# Shaping a minibinder against a RelE/StbE family toxin

The target is a bacterial mRNA interferase of the RelE/StbE family, the toxin of a type II toxin-antitoxin system. The site lies in its N-terminal part, where the start of the chain and a strand run beside a helical surface, presenting a mixture of charged, polar and hydrophobic side chains.

Target sequence: MLKLSYTSQFKRDYKRYEHNKTVVDALQEALNKLITEIPLPAKYKDHQLKGNLNNCRECHLTPDVLLLYRIQDEVLILVRIGTHSNLFN

The starting binder is a helical miniprotein of 91 residues: MEEVEELLDDLLIFPEIYGYFASKAKGDEEVARIAEALVDNLYDFVKEEGYSKEVFEEAAEELLEEVKDRSPFFVGFVRTVSAKVLERLSQ

This is the structural model for those sequences.
């Protein structure tokens, strides 16, 4: 089981979604698999990001809400959560 | 902003995630392993961030009040973890 960590930006992002049951349920399912190193189901469209974020992965918690994360030194690091627009614009 | 409020935000995130894992566990041994992982993670976090035992104790009391209406399993999980972290901080 990986150790869980998150960035300050993730903590701020998460407050936007903490009362959204659909997003929270998807996040919890995704984290359960990631922390135990089980591959995410195809519906999450999990993939590595390119460019200066190539140490990060992205998955779709819902059609609109993304989780950005990385795994480093046995730590699962939650980097950001939000819409594509919020994260990349 | 008070240290207690800042720590409480973190105490709401970690137990929510680990408590979900524990609710899906296959038996008491796996639940205990998940609880111990959270105890280790929270202890390290508190030490790394420099929170005092007194700040942690107050934030944990507020956390228990915040989650008092959740399932008995979740409340018990949070109470057990909080007590174990406090115990380690007291050593």

All structures here are computer models, and the effects on binding are predicted from them rather than measured. Each mutant is made from, and compared with, the best design so far, called the reference. Substitutions always refer to the binder.

## Polar contacts of helices 1 and 2

The first mutant combines p.Asp9Glu and p.Asp10Glu in helix 1. Asp9 lies against target Lys11 and forms a salt bridge with target Lys15. Asp10 pairs with the same Lys11 and hydrogen-bonds to target Tyr6. The bottom line on this pair is poorer predicted binding, so the starting design remains the reference. The mutant cannot be placed reliably on the target. Glutamate keeps the charge but adds a methylene, which suggests that reach matters at one or both positions.

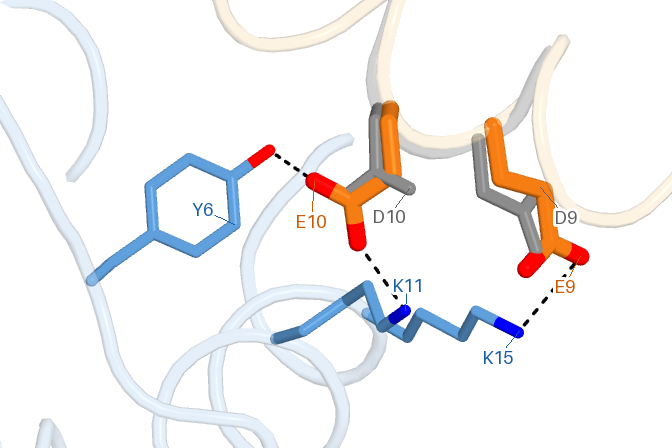
Close-up of p.Asp9Glu and p.Asp10Glu, with old side chains in gray, new ones in orange, and target Tyr6, Lys11 and Lys15 in blue. Here and below, any dashes link polar atoms that lie close in one sampled model; a bond that most other predictions lack is treated as absent in the text.

In helix 2, p.Asn41Glu replaces a residue that rests against target Lys3 and hydrogen-bonds to the backbone of target Leu4. The computed verdict is a large loss, and the substitution is dropped. No dependable bound arrangement emerges. An acid near a lysine may look attractive, but the asparagine amide can donate a hydrogen bond and a carboxylate cannot, a difference that probably matters beside the target's strand.

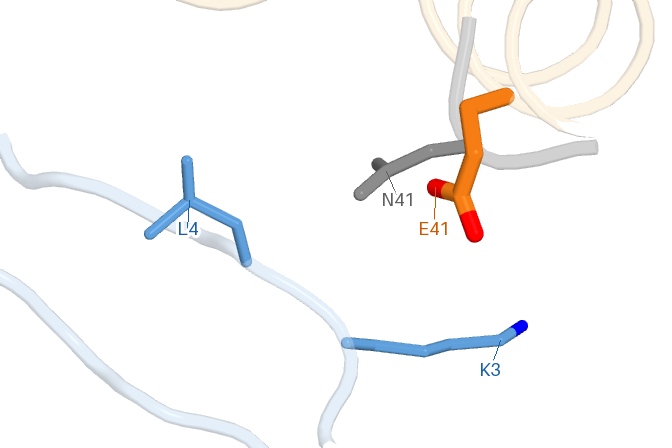
The p.Asn41Glu substitution beside target Lys3 and Leu4.

## Along the face of helix 1

The next mutant joins p.Glu16Leu in helix 1 with p.Phe73Gln in helix 4. Glu16 only grazes target Tyr14 and Gln28, and Phe73 has no consistent contact with the target. As a result of these substitutions, predicted affinity increases, and both enter the reference. Leu16 settles against target Tyr14 and Gln28, with a backbone hydrogen bond to the latter, while binder Tyr20 now reaches target Asn32. Leucine plausibly covers this patch without the cost of partly burying a charge, although its contribution cannot be separated from that of Gln73.

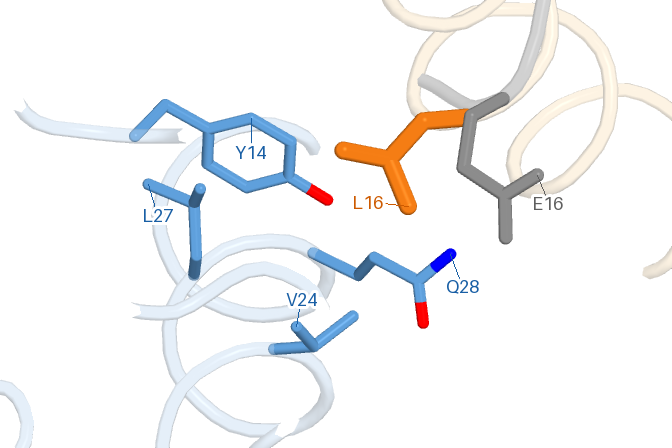
The p.Glu16Leu substitution with target Tyr14, Val24, Leu27 and Gln28.

Now consider p.Asp9Trp together with p.Glu48Gln in helix 2. In this reference, Asp9 touches target Lys11 and forms a salt bridge with target Lys15, while Glu48 pairs with target Lys3. The bottom line is much poorer predicted binding, and neither substitution is kept. The model leaves the binder's placement uncertain. Removing negative charge opposite these lysines is a likely cause, and the bulky indole may add to the penalty.

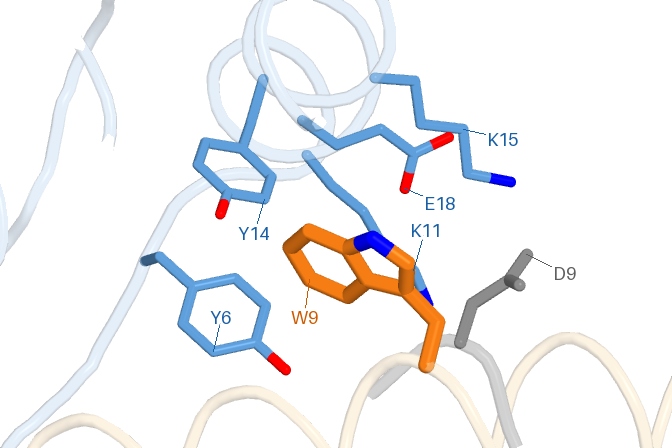
The p.Asp9Trp substitution near target Tyr6, Lys11, Tyr14, Lys15 and Glu18.

Another mutant carries p.Tyr20Leu and p.Glu48Asp. Tyr20 spreads across Gln28, Glu29 and Asn32 on a target helix, and Glu48 has its salt bridge to target Lys3. The predicted verdict is a loss, so the reference stands. Leu20 retains only the contact with target Gln28, and Asp48 no longer engages the target steadily. Both replacements seem too short to do the old job, and either could account for the result.

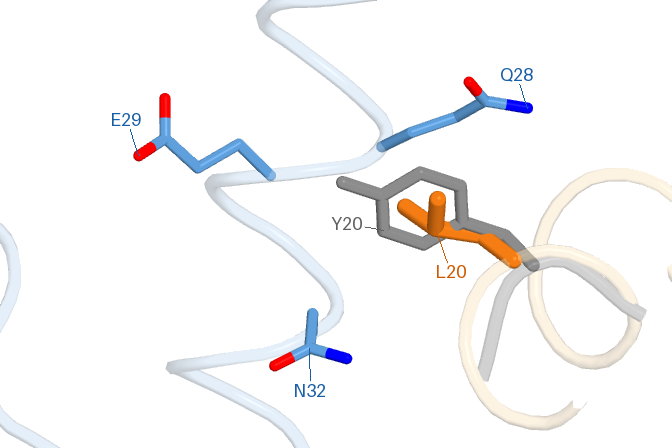
The p.Tyr20Leu substitution opposite target Gln28, Glu29 and Asn32.

Near the middle of helix 1, p.Phe14Thr replaces a ring that sits against target Leu4 and Tyr6. As a result, modelled affinity decreases sharply, and Phe14 stays. There is no trustworthy complex from which to read new contacts. A small, partly polar threonine probably cannot cover this hydrophobic stretch of strand, and it is also less favorable in a helix.

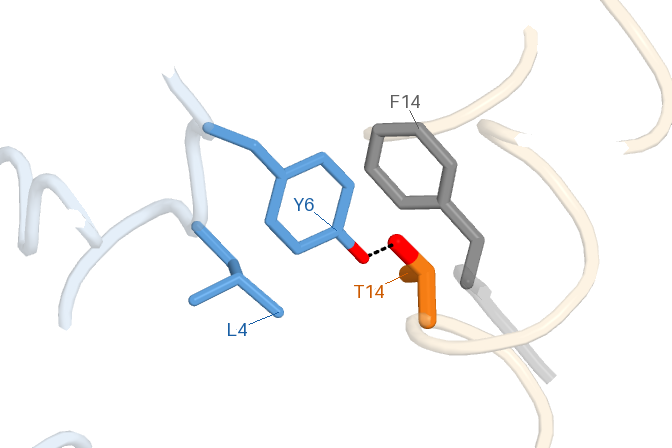
The p.Phe14Thr substitution with target Leu4 and Tyr6.

## The C-terminal half of helix 1

Next, p.Leu16Tyr accompanies p.Phe21Thr. Leu16 contacts target Tyr14 and Gln28, while Phe21 leans on target Asn32 and Ile35. The bottom line on this combination is that predicted binding is about the same, and the reference is retained. Tyr16 preserves the backbone hydrogen bond to target Gln28 but loses the leucine's packing. Thr21 gives up target Ile35, while touching and hydrogen-bonding to target Asn32. The new bond may offset the lost packing, or the substitutions may have opposing effects.

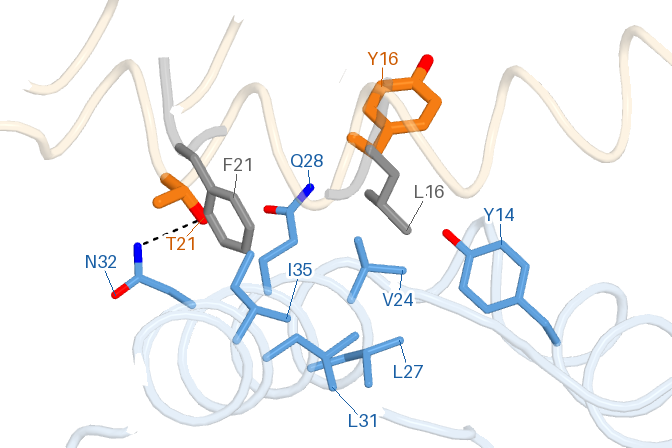
The p.Leu16Tyr and p.Phe21Thr substitutions with target residues including Tyr14, Gln28, Asn32 and Ile35.

On its own, p.Phe21Ile exchanges the ring beside target Asn32 and Ile35 for a branched aliphatic group. The computed verdict is a large gain, and this mutant becomes the reference. Ile21 keeps the same partners, while binder Ile17 gains contact with target Gln28 and binder Tyr18 with target Met1. A more compact hydrophobic residue seems to let the helix seat better. Notice that the benefit of a substitution can appear at its neighbors.

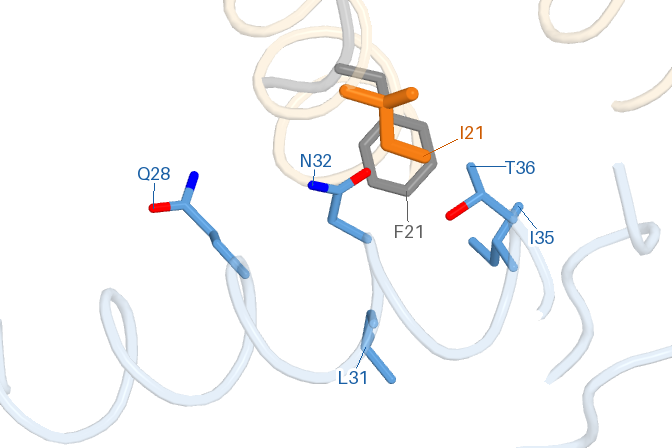
The p.Phe21Ile substitution among target Gln28, Leu31, Asn32, Ile35 and Thr36.

With p.Tyr20Lys, a flexible, positively charged chain replaces the ring lying over target Gln28, Glu29 and Asn32. As a result, expected affinity decreases, and tyrosine is kept. Lys20 merely brushes target Gln28 and Asn32 and forms no salt bridge with target Glu29. Binder Leu16 loses its hydrogen bond to target Gln28, binder Ile17 loses its packing there, and binder Asp9 no longer rests on target Lys11. Together with the leucine mutant, this suggests that a broad ring suits the surface, even though the target residues are polar.

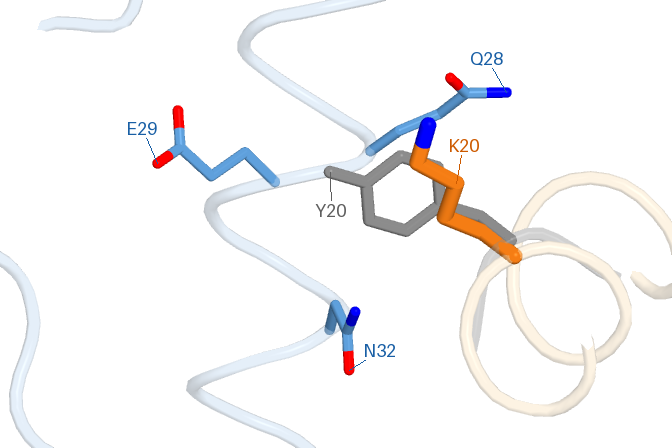
The p.Tyr20Lys substitution facing target Gln28, Glu29 and Asn32.

The substitution p.Tyr18Met alters the residue that lies against target Met1 and Leu4. The bottom line is far poorer modelled binding, so it is discarded. Met18 still touches target Met1 but trades Leu4 for Ile35. Elsewhere, binder Leu16, Ile17 and Ile21 lose their packing with target Val24, Gln28 and Ile35, respectively. The rigid tyrosine may therefore help set the position of the whole helix.

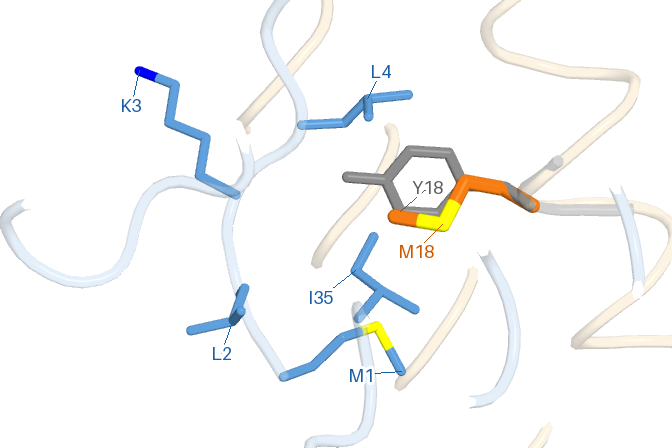
The p.Tyr18Met substitution with target Met1, Leu2, Lys3, Leu4 and Ile35.

## The interface rim and the scaffold behind it

The following mutant pairs p.Glu6Asp in helix 1 with p.Ile34Val in helix 2. Glu6 makes a backbone hydrogen bond and a salt bridge with target Lys11, whereas Ile34 just skims target Met1. The predicted verdict is a gain, and both substitutions are carried forward. Asp6 keeps the hydrogen bond but loses the salt bridge, and Val34 remains marginal to the interface. These contacts do not explain the improvement, and neither substitution can take the credit alone.

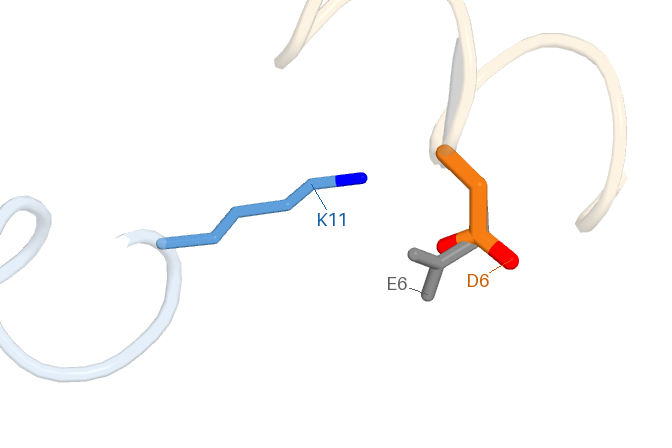
The p.Glu6Asp substitution beside target Lys11.

In helix 1, p.Leu8Ala trims a side chain that has no lasting contact with the target. As a result, predicted affinity decreases greatly, and the reference keeps Leu8. Ala8 does not engage the target either, but binder Leu16 loses its contact with target Val24. One possible reading is that Leu8 supports the binding helix from within the binder's own fold.

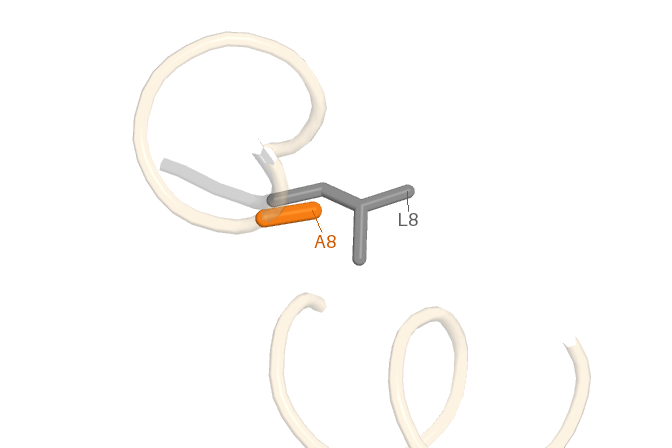
The p.Leu8Ala substitution, with no target residue near enough to show.

In helix 3, p.Val67Ile adds a carbon at another position without a regular target partner. The bottom line is much poorer computed binding, so Val67 stays. Ile67 also lies off the interface, and the contacts offer no explanation. Crowding between the binder's helices is conceivable, but remains a guess.

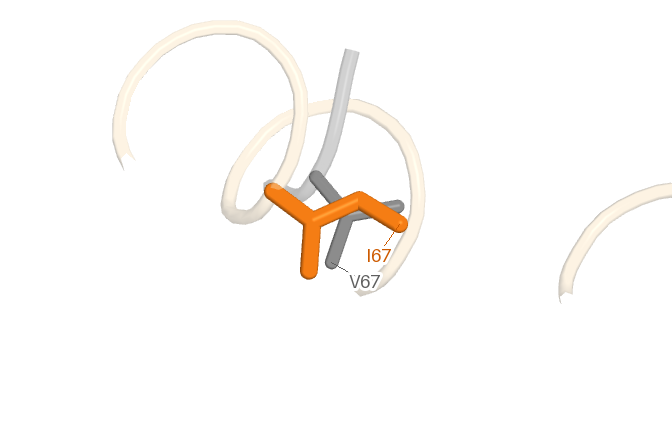
The p.Val67Ile substitution, with no target residue in close range.

The substitutions p.Leu63Met in helix 3 and p.Lys84Leu in helix 4 come together, and neither original residue steadily touches the target. The modelled verdict is a gain, making this mutant the reference. The new side chains also stay off the target, yet binder Tyr18 acquires a hydrogen bond to the backbone of target Leu4. A small adjustment of the fold may present helix 1 more favorably, though which substitution would cause it is unresolved.

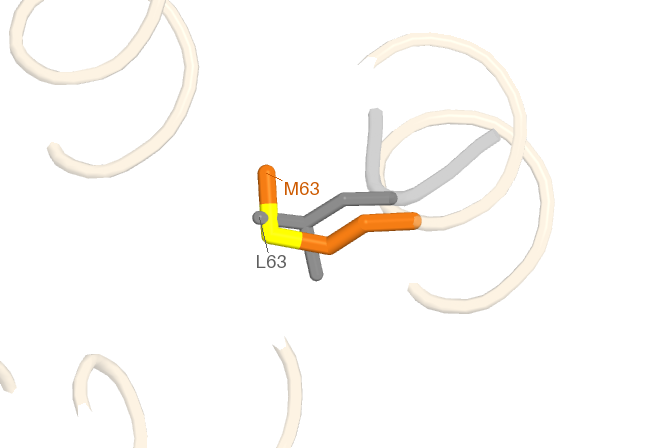
The p.Leu63Met substitution, too far from the target for any of its residues to appear.

On this reference, p.Leu8Ala returns alongside p.Glu66Ala in helix 3. Neither Leu8 nor Glu66 has a persistent target contact. As a result of the pair, predicted affinity decreases, and both are set aside. The alanines make no steady contact either, so the effect is presumably indirect, consistent with a supporting role for Leu8. The penalty is milder than for p.Leu8Ala alone, but the reference has also changed, so this does not establish a rescue by Ala66.

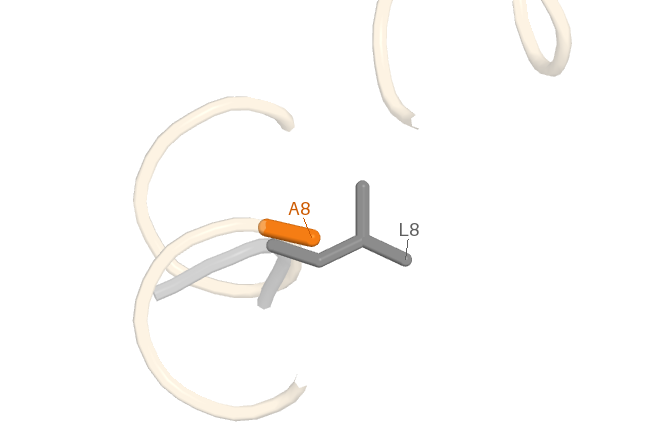
The p.Leu8Ala substitution in the double mutant, with no target residue close enough to draw.

Back at the rim, p.Asp9Glu alone lengthens the acid that touches target Lys11 and pairs with target Lys15. The bottom line is that predicted binding is essentially unaffected, and Asp9 is retained. Glu9 lies against both lysines and forms salt bridges with them. Exposed ion pairs often yield little net benefit, because they compete with water and restrain flexible side chains. This tolerance points to p.Asp10Glu as the likelier problem in the first mutant, although the backgrounds differ.

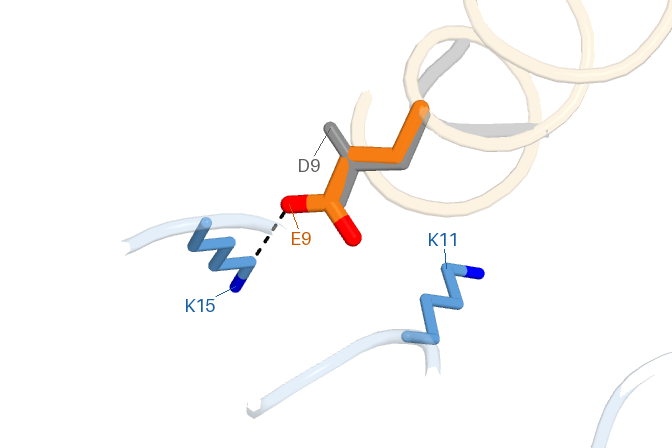
The p.Asp9Glu substitution with target Lys11 and Lys15.

## The interface as a whole

The best design overall is the reference established by p.Leu63Met and p.Lys84Leu. It also carries p.Glu6Asp, p.Glu16Leu, p.Phe21Ile, p.Ile34Val and p.Phe73Gln. It is predicted to bind far better than the starting design, and its interface is modelled with confidence.

Its sequence is: MEEVEDLLDDLLIFPLIYGYIASKAKGDEEVARVAEALVDNLYDFVKEEGYSKEVFEEAAEEMLEEVKDRSPQFVGFVRTVSALVLERLSQ

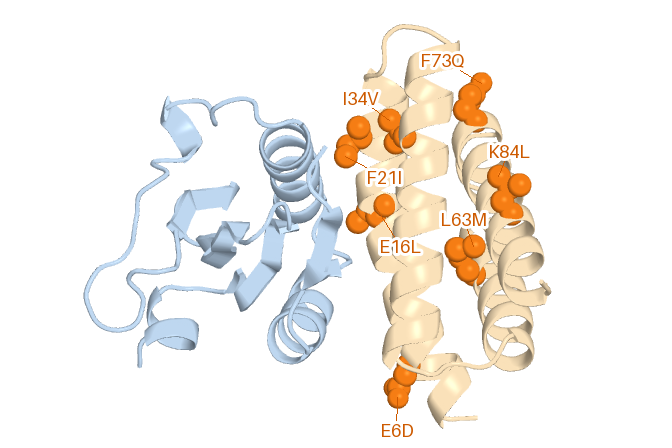
The whole final complex, with the target in pale blue, the binder in pale orange, and side chains that differ from the start as orange spheres.

For this target, the predictions favor a binding helix that begins acidic and continues with hydrophobic and aromatic side chains. Binder Asp6, Asp9 and Asp10 meet the patch around target Lys11 and Lys15. Position 9 accepts either acid, while aspartate is the safer choice at position 10. On helix 2, the favored arrangement has the Asn41 amide at the backbone of target Leu4, and Asp44 pairs with target Lys3.

Along the nonpolar face, the models favor rings at binder Phe14 and Tyr18, over the target's N-terminal strand, and at Tyr20, across the target helix. Binder position 21 does best with a compact hydrophobic isoleucine. Leucine appears to suit position 16, though it is never tested alone, and Ile13 and Ile17 complete the face without having been varied.

The predictions argue against replacing those rings with smaller or more flexible side chains, putting an acid at position 41, or stripping negative charge from opposite the target's lysines. They also favor preserving binder Leu8 and Val67, where even modest changes away from the target carry a large predicted cost.